# Design review: a minibinder against a bacterial DUF985 domain-containing protein

Target sequence: MTHPLIKKYNLEPHPEGGFYRQVFRSENKTTSYVHGASRPALTHIYFLLLKGQVSRFHRVLHDEVWNHYEGAPLQLFQIQKQQLWERRIGGDNNDYVEVVEAGNFQGAATMGDYSLVGCTVAPGFDFEDFSFIEELSMKEWIKVAHPDLTRFI

Starting binder sequence: QKVKVEDDSDDVKILSATAKGNIVVLEVEVSPSASLKDIEVTLEIELDGEIYEVEVTILKRPKGGRIIIVAIKLDPDENAAVPAAPVDN

A model of the two together, with the target as the first chain:
Amino acid sequence: MTHPLIKKYNLEPHPEGGFYRQVFRSENKTTSYVHGASRPALTHIYFLLLKGQVSRFHRVLHDEVWNHYEGAPLQLFQIQKQQLWERRIGGDNNDYVEVVEAGNFQGAATMGDYSLVGCTVAPGFDFEDFSFIEELSMKEWIKVAHPDLTRFI
Amino acid sequence: QKVKVEDDSDDVKILSATAKGNIVVLEVEVSPSASLKDIEVTLEIELDGEIYEVEVTILKRPKGGRIIIVAIKLDPDENAAVPAAPVDN
Repeated sequence: MTHPLIKKYNLEPHPEGGFYRQVFRSENKTTSYVHGASRPALTHIYFLLLKGQVSRFHRVLHDEVWNHYEGAPLQLFQIQKQQLWERRIGGDNNDYVEVVEAGNFQGAATMGDYSLVGCTVAPGFDFEDFSFIEELSMKEWIKVAHPDLTRFI
Repeated sequence: QKVKVEDDSDDVKILSATAKGNIVVLEVEVSPSASLKDIEVTLEIELDGEIYEVEVTILKRPKGGRIIIVAIKLDPDENAAVPAAPVDN
């Protein structure tokens, strides 16, 4: 029932989907280049996606780095200004890292039983900087352009 | 619905075009050397007999794939296009 990595790393459910644990939160502060508020200099988490789960489309207002650690390849989708593309990290192509630039919408799914990744956000993650897709026009765009991705909404 | 699209750029290729209502969805292939820069493209889109000229910026993807999906919302009242999903980004 519980995946071994959840217990091993004391992972908890994430609002976007999957499971996470914060590994590091800088006590050093910086000023957000987006909105001027104070944030940790960076944060880092373990993030685990299991078969059948998704990281729902969401945006973070600061740059985010995804590092593949273990398991099956991970599909990572990005949306910027109604343009969508996909990268796959981990697997035979030896691509281990993908960057999601500040403000892009992002979504992810494993291509197998599980994928364990690390996610770094700098300036550090805060839920005030996080949002799901709220706009009806954006949701309708996904349903029209990529109906197989509606489960990420 | 019937949709045809032509582009003015050697850096992009329209692989497919489909329409639902006034939204046209394009699958676009970007040449490998061009994917590192934004590409300004003028598209001529014919939708249901009406011709639209649309300027689109194909966004750079430094490590991304060469195939992207672009959605364009057409305004039949003005024979002009607006971005699909006109949201605050």

All structures and binding outcomes here are computed predictions, not measurements.

## Trial 1: P to L at position 83

With P to L at position 83, the modelled complex seems more loosely bound. Either loop residue only grazes target Q82, and the mixed contact shifts elsewhere offer no clear explanation. The starting design remains the template, the best design so far, on which each change is made.

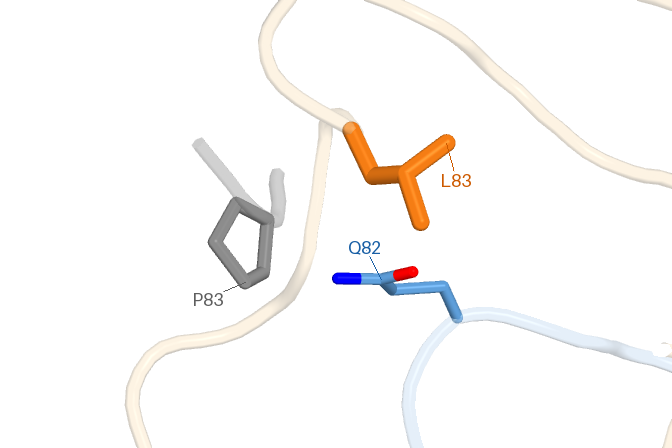
P to L at position 83 beside target Q82, with the old side chain gray, the new one orange and the target blue. Dashes in these pictures mark polar contacts in a single prediction; only those that persist from model to model count as bonds in the text.

## Trial 2: L to K at position 59

Relative to the template, L to K at position 59 reduces predicted binding. The loop leucine rests against target Q80, K81 and Q83 and makes a backbone hydrogen bond to Q83. The variant cannot be placed reliably, so lost hydrophobic packing is only a possible cause.

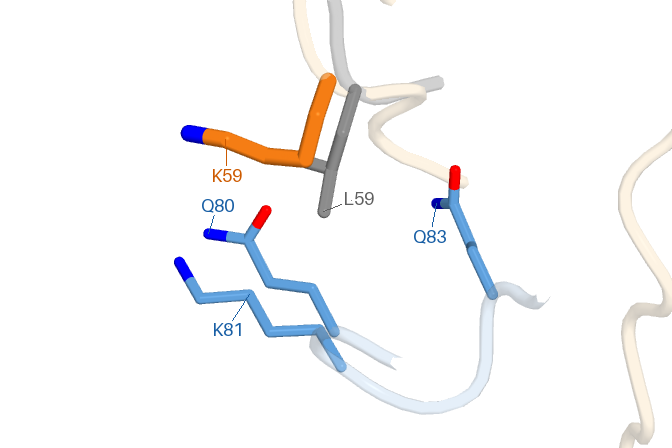
L to K at position 59, laid onto the template's pose, with target Q80, K81 and Q83.

## Trial 3: V to W at position 25

All told, the variant with V to W at position 25 is predicted to bind about as well as the template. Both side chains reach from strand 3 to target V144 and A145, and binder I69 adds a contact with target H146. The large ring appears tolerated but is not kept.

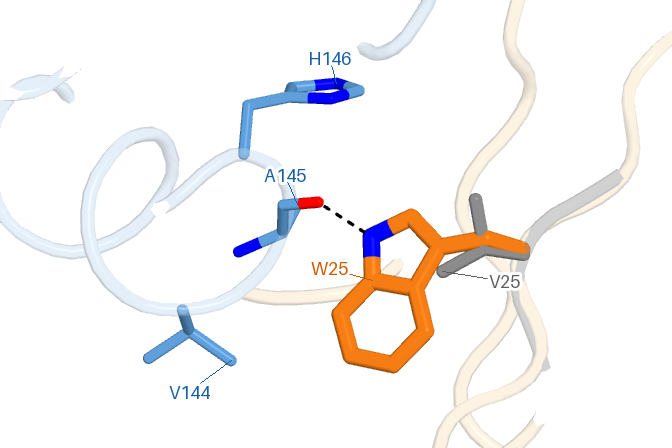
V to W at position 25, overlaid in the new pose, with target V144, A145 and H146.

## Trial 4: I to T at position 58

I to T at position 58 is expected to leave the binder far less able to bind. The isoleucine, in strand 5, hardly meets target Q83, yet the variant has no dependable placement. This hydrophobic side chain may support the binder's own fold.

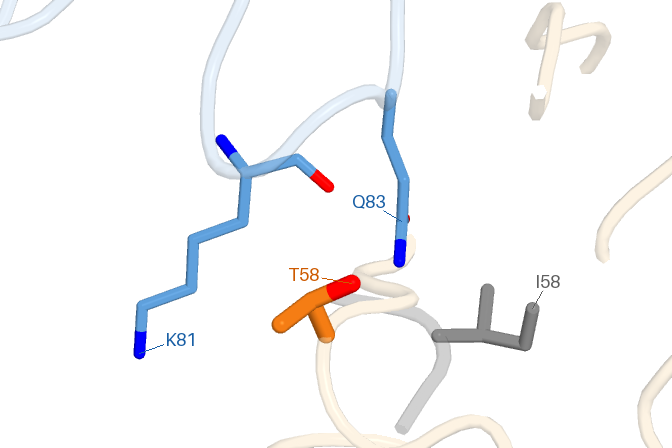
I to T at position 58, laid onto the template's pose, with target K81 and Q83.

## Trial 5: R to Q at position 61

R to Q at position 61 is predicted to benefit binding. Glutamine keeps this loop's packing against target W85 and adds a hydrogen bond to it, while binder K63 gains one to the backbone of target V97. A shorter, neutral side chain may let the loop settle better. The change enters the template.

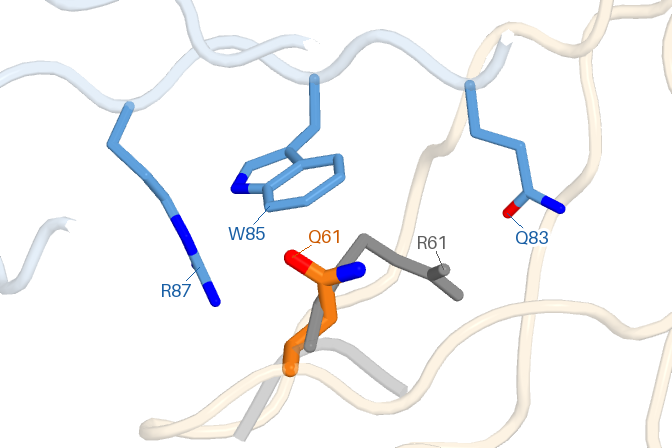
R to Q at position 61, with target Q83, W85 and R87.

## Trial 6: I to Y at position 23

Computed binding goes up with I to Y at position 23. This strand 3 residue lies against target V144 before and after, so no new partner explains the gain, though the aromatic ring may cover the valine more fully. Y23 joins Q61 in the template.

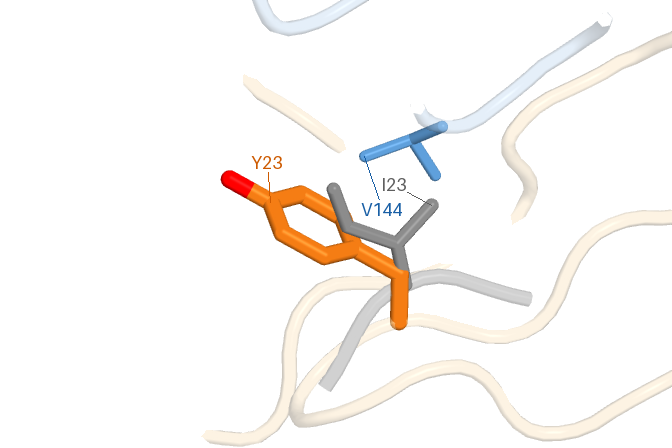
I to Y at position 23, with target V144.

## Trial 7: R to E at position 66

With R to E at position 66, the predicted complex seems less tightly bound. The strand 6 arginine skims target L84, W85 and R87, whereas glutamate sits against R87. Opposite charges ought to attract, but no salt bridge forms, and the contacts leave the decline unexplained.

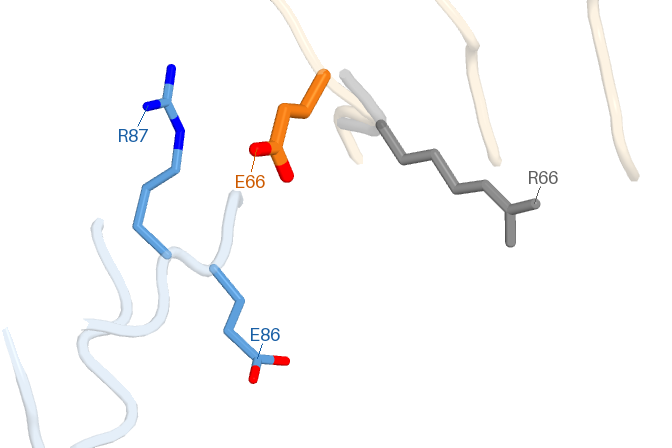
R to E at position 66, overlaid in the new pose, with target E86 and R87.

## Trial 8: N to D at position 89

N to D at position 89 does essentially nothing to modelled binding. The terminal asparagine brushes target R59 and F105, and aspartate finds no lasting partner, suggesting that this residue contributes little. The template keeps asparagine.

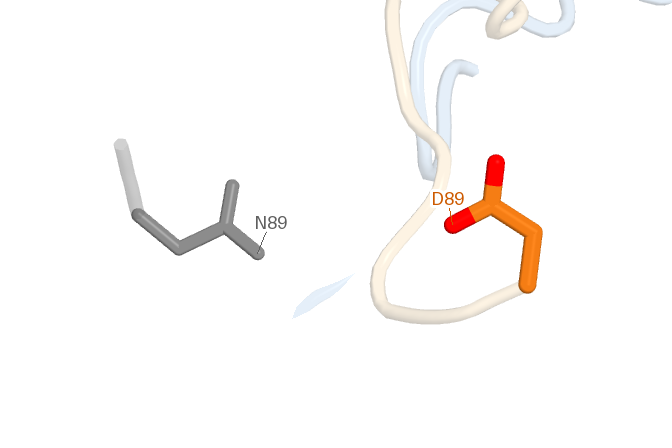
N to D at position 89, overlaid in the new pose.

## Trial 9: L to P at position 59

Overall, the variant with L to P at position 59 is predicted to bind far more weakly. Proline still meets target Q80, Q83 and W85 but loses K81 and the backbone hydrogen bond to Q83, plausibly because it has no amide hydrogen. A new salt bridge between binder R66 and target E98 does not compensate.

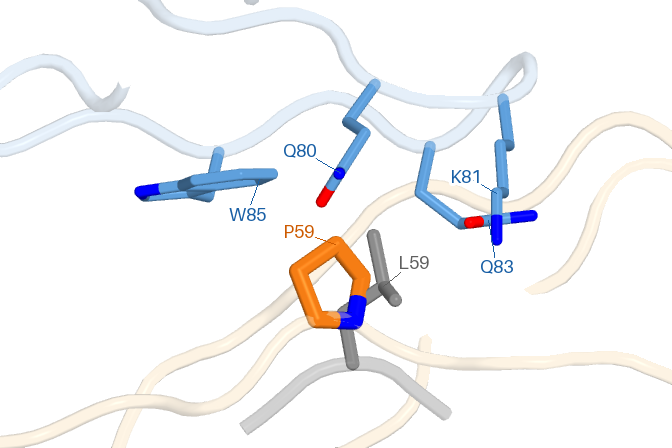
L to P at position 59, with target Q80, K81, Q83 and W85.

## Trial 10: I to P at position 67

I to P at position 67 is expected to leave the binder less able to bind. Packing against target Q83 gives way to glancing contact with target W85 and R87. Proline suits strands poorly, so distortion of strand 6 may matter more than the lost contact.

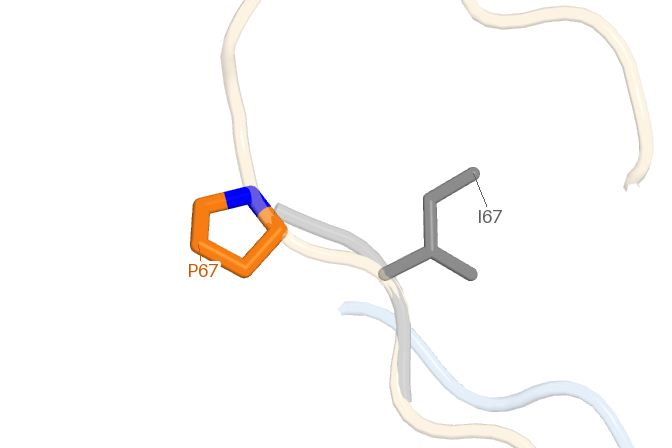
I to P at position 67, overlaid in the new pose.

## Trial 11: G to W at position 64

G to W at position 64 is predicted to be highly detrimental to binding. Glycine makes a backbone hydrogen bond to target R87, which tryptophan scarcely reaches. The loop probably needs a shape that a bulky residue cannot easily adopt.

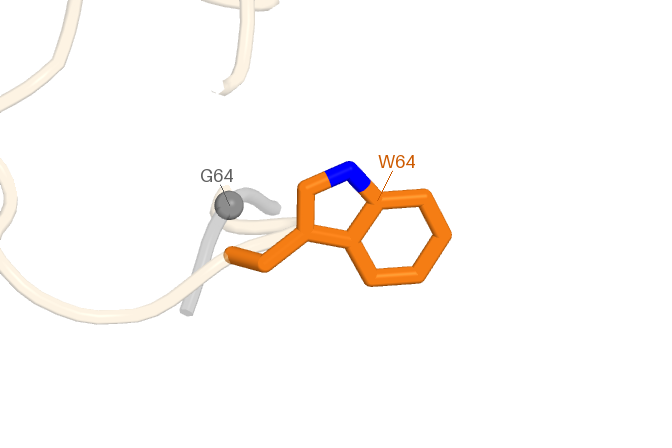
G to W at position 64 of the binder.

## Trial 12: T to N at position 57

Computed binding stays roughly level with T to N at position 57. Both residues make a backbone hydrogen bond from strand 5 to target Q83, which may be why the side chain swap matters little. The template is unchanged.

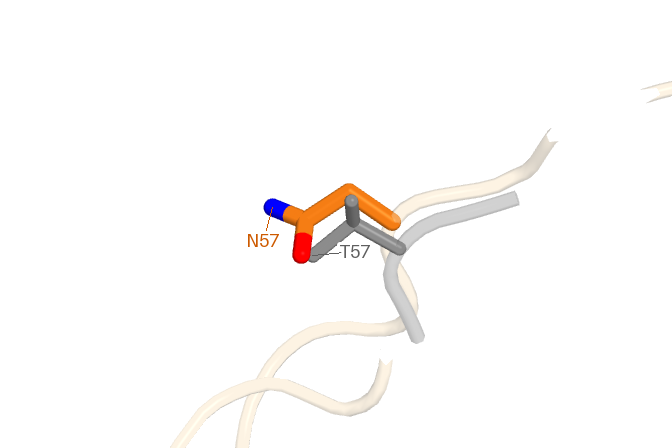
T to N at position 57 of the binder.

## Trial 13: L to K at position 59, on the updated template

With L to K at position 59, now alongside Y23 and Q61, the modelled complex again seems looser. The binder shifts, and lysine forms a salt bridge with target E101 while retaining target Q80, W85 and the backbone bond to Q83. Packing against target K81 and Q83 is lost, apparently outweighing the charge pair.

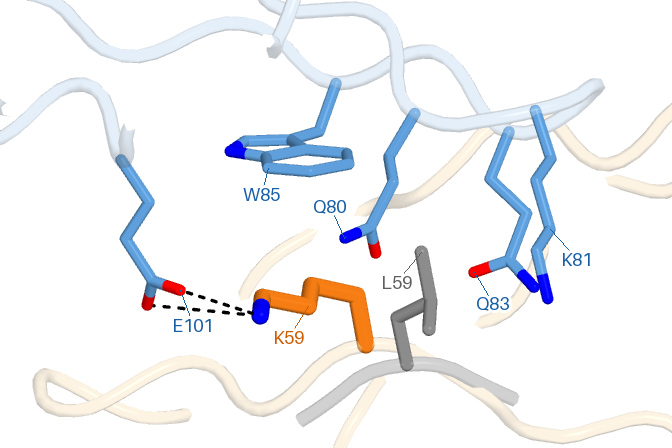
L to K at position 59, with target Q80, K81, Q83, W85 and E101.

## Trial 14: I to T at position 67

Relative to the template, I to T at position 67 improves predicted binding. Threonine gives up packing against target Q83 and only brushes W85. Further along strand 6, however, binder I69 and A71 both gain contact with target A145, and A71 adds a backbone hydrogen bond to target W141. The smaller, strand-friendly residue may let the strand seat better. T67 enters the template.

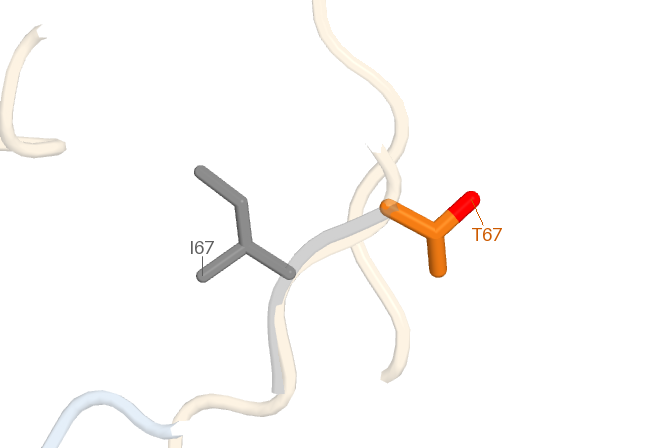
I to T at position 67, overlaid in the new pose.

## Trial 15: T to E at position 18

All told, the variant with T to E at position 18 is predicted to bind more weakly. Neither residue, in strand 2, engages the target consistently, so the effect looks indirect. Binder K20 gains contact with target A145 but loses its hydrogen bond to the V144 backbone, while binder V25 and I69 lose target V144 and A145, respectively.

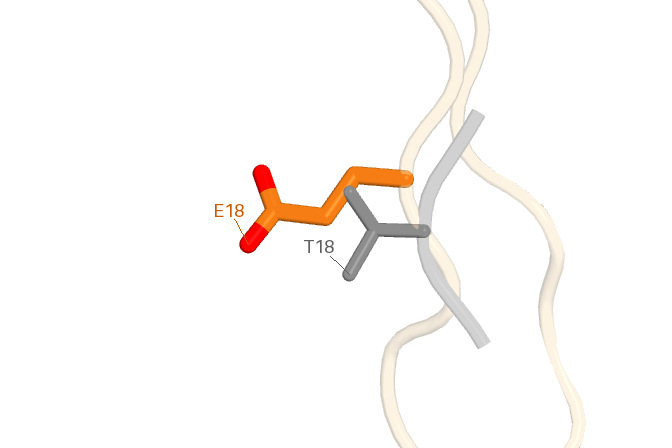
T to E at position 18 of the binder.

## Trial 16: E to K at position 27

E to K at position 27 is expected to leave the binder much less able to bind. This strand 3 position has no stable target partner either way. Contacts elsewhere shift as in trial 15, which does not explain the larger penalty. Reversing the charge may disturb the binder's own sheet.

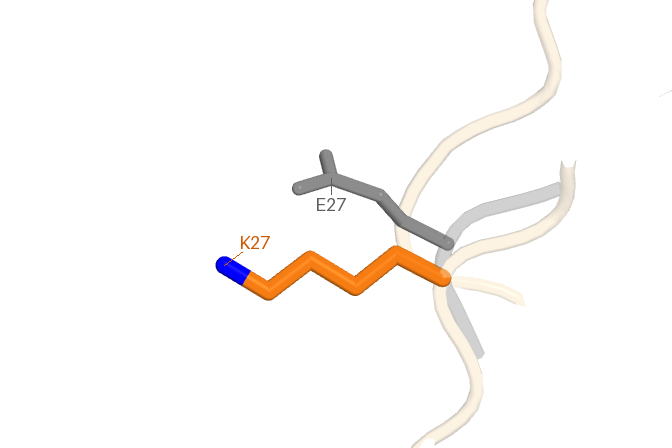
E to K at position 27 of the binder.

## Trial 17: K to L at position 63

K to L at position 63 is predicted to be detrimental to binding. The loop lysine forms a salt bridge with target D95 and a hydrogen bond to the V97 backbone. Leucine trades both for packing against target R87, V97, E98 and V99, seemingly a poor exchange. The three contacts lost in trial 15 also disappear here.

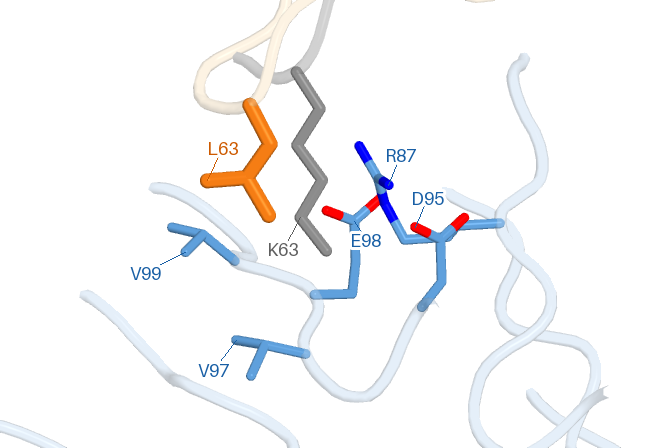
K to L at position 63, with target R87, D95, V97, E98 and V99.

## Trial 18: Q to P at position 61

Computed binding falls sharply with Q to P at position 61. Glutamine's packing against target W85 vanishes, as do the same three contacts with target V144 and A145. Proline may force the loop into an unsuitable shape.

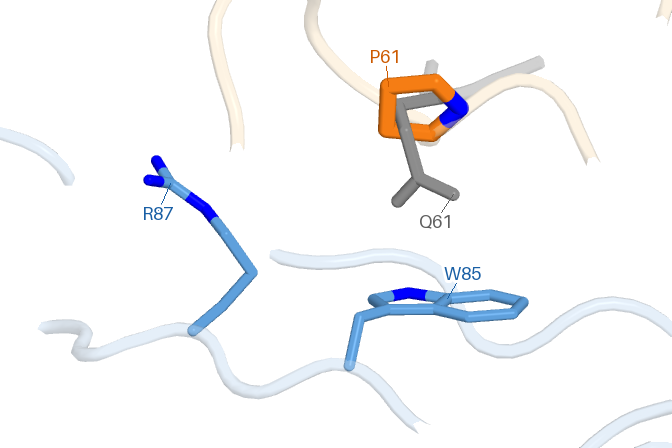
Q to P at position 61, with target W85 and R87.

## The final design and what the target favors

The best design is the template from trial 14, combining R to Q at position 61, I to Y at position 23 and I to T at position 67. It is predicted to bind far better than the start, with a confidently modelled interface.

Final sequence: QKVKVEDDSDDVKILSATAKGNYVVLEVEVSPSASLKDIEVTLEIELDGEIYEVEVTILKQPKGGRTIIVAIKLDPDENAAVPAAPVDN

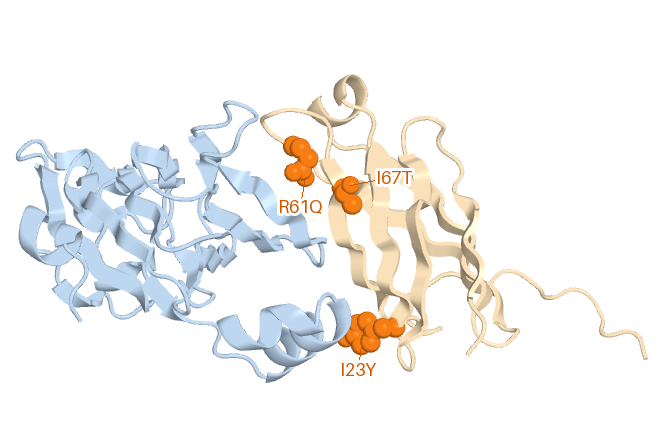
The final complex, with the target pale blue, the binder pale orange and side chains that differ from the start as orange spheres.

The predictions favor a binder that pairs with the target's backbone, here through binder I69 to target L84 and binder A71 to target Q82. Nearby, threonine suits binder position 67 better than isoleucine. Target V144 and A145, in a helix, take largely hydrophobic cover from binder K20, Y23 and V25, with tyrosine preferred to isoleucine at 23 and no gain from tryptophan at 25.

In the binder's loop, the predictions favor leucine at 59 for packing, neutral glutamine at 61 against target W85, lysine at 63 for target D95, and glycine at 64. They also favor keeping binder T18, E27 and I58, despite little or no target contact. They disfavor proline at 59, 61 and 67, bulk at 64, leucine at 83, and seemingly complementary charges introduced at 59 or 66.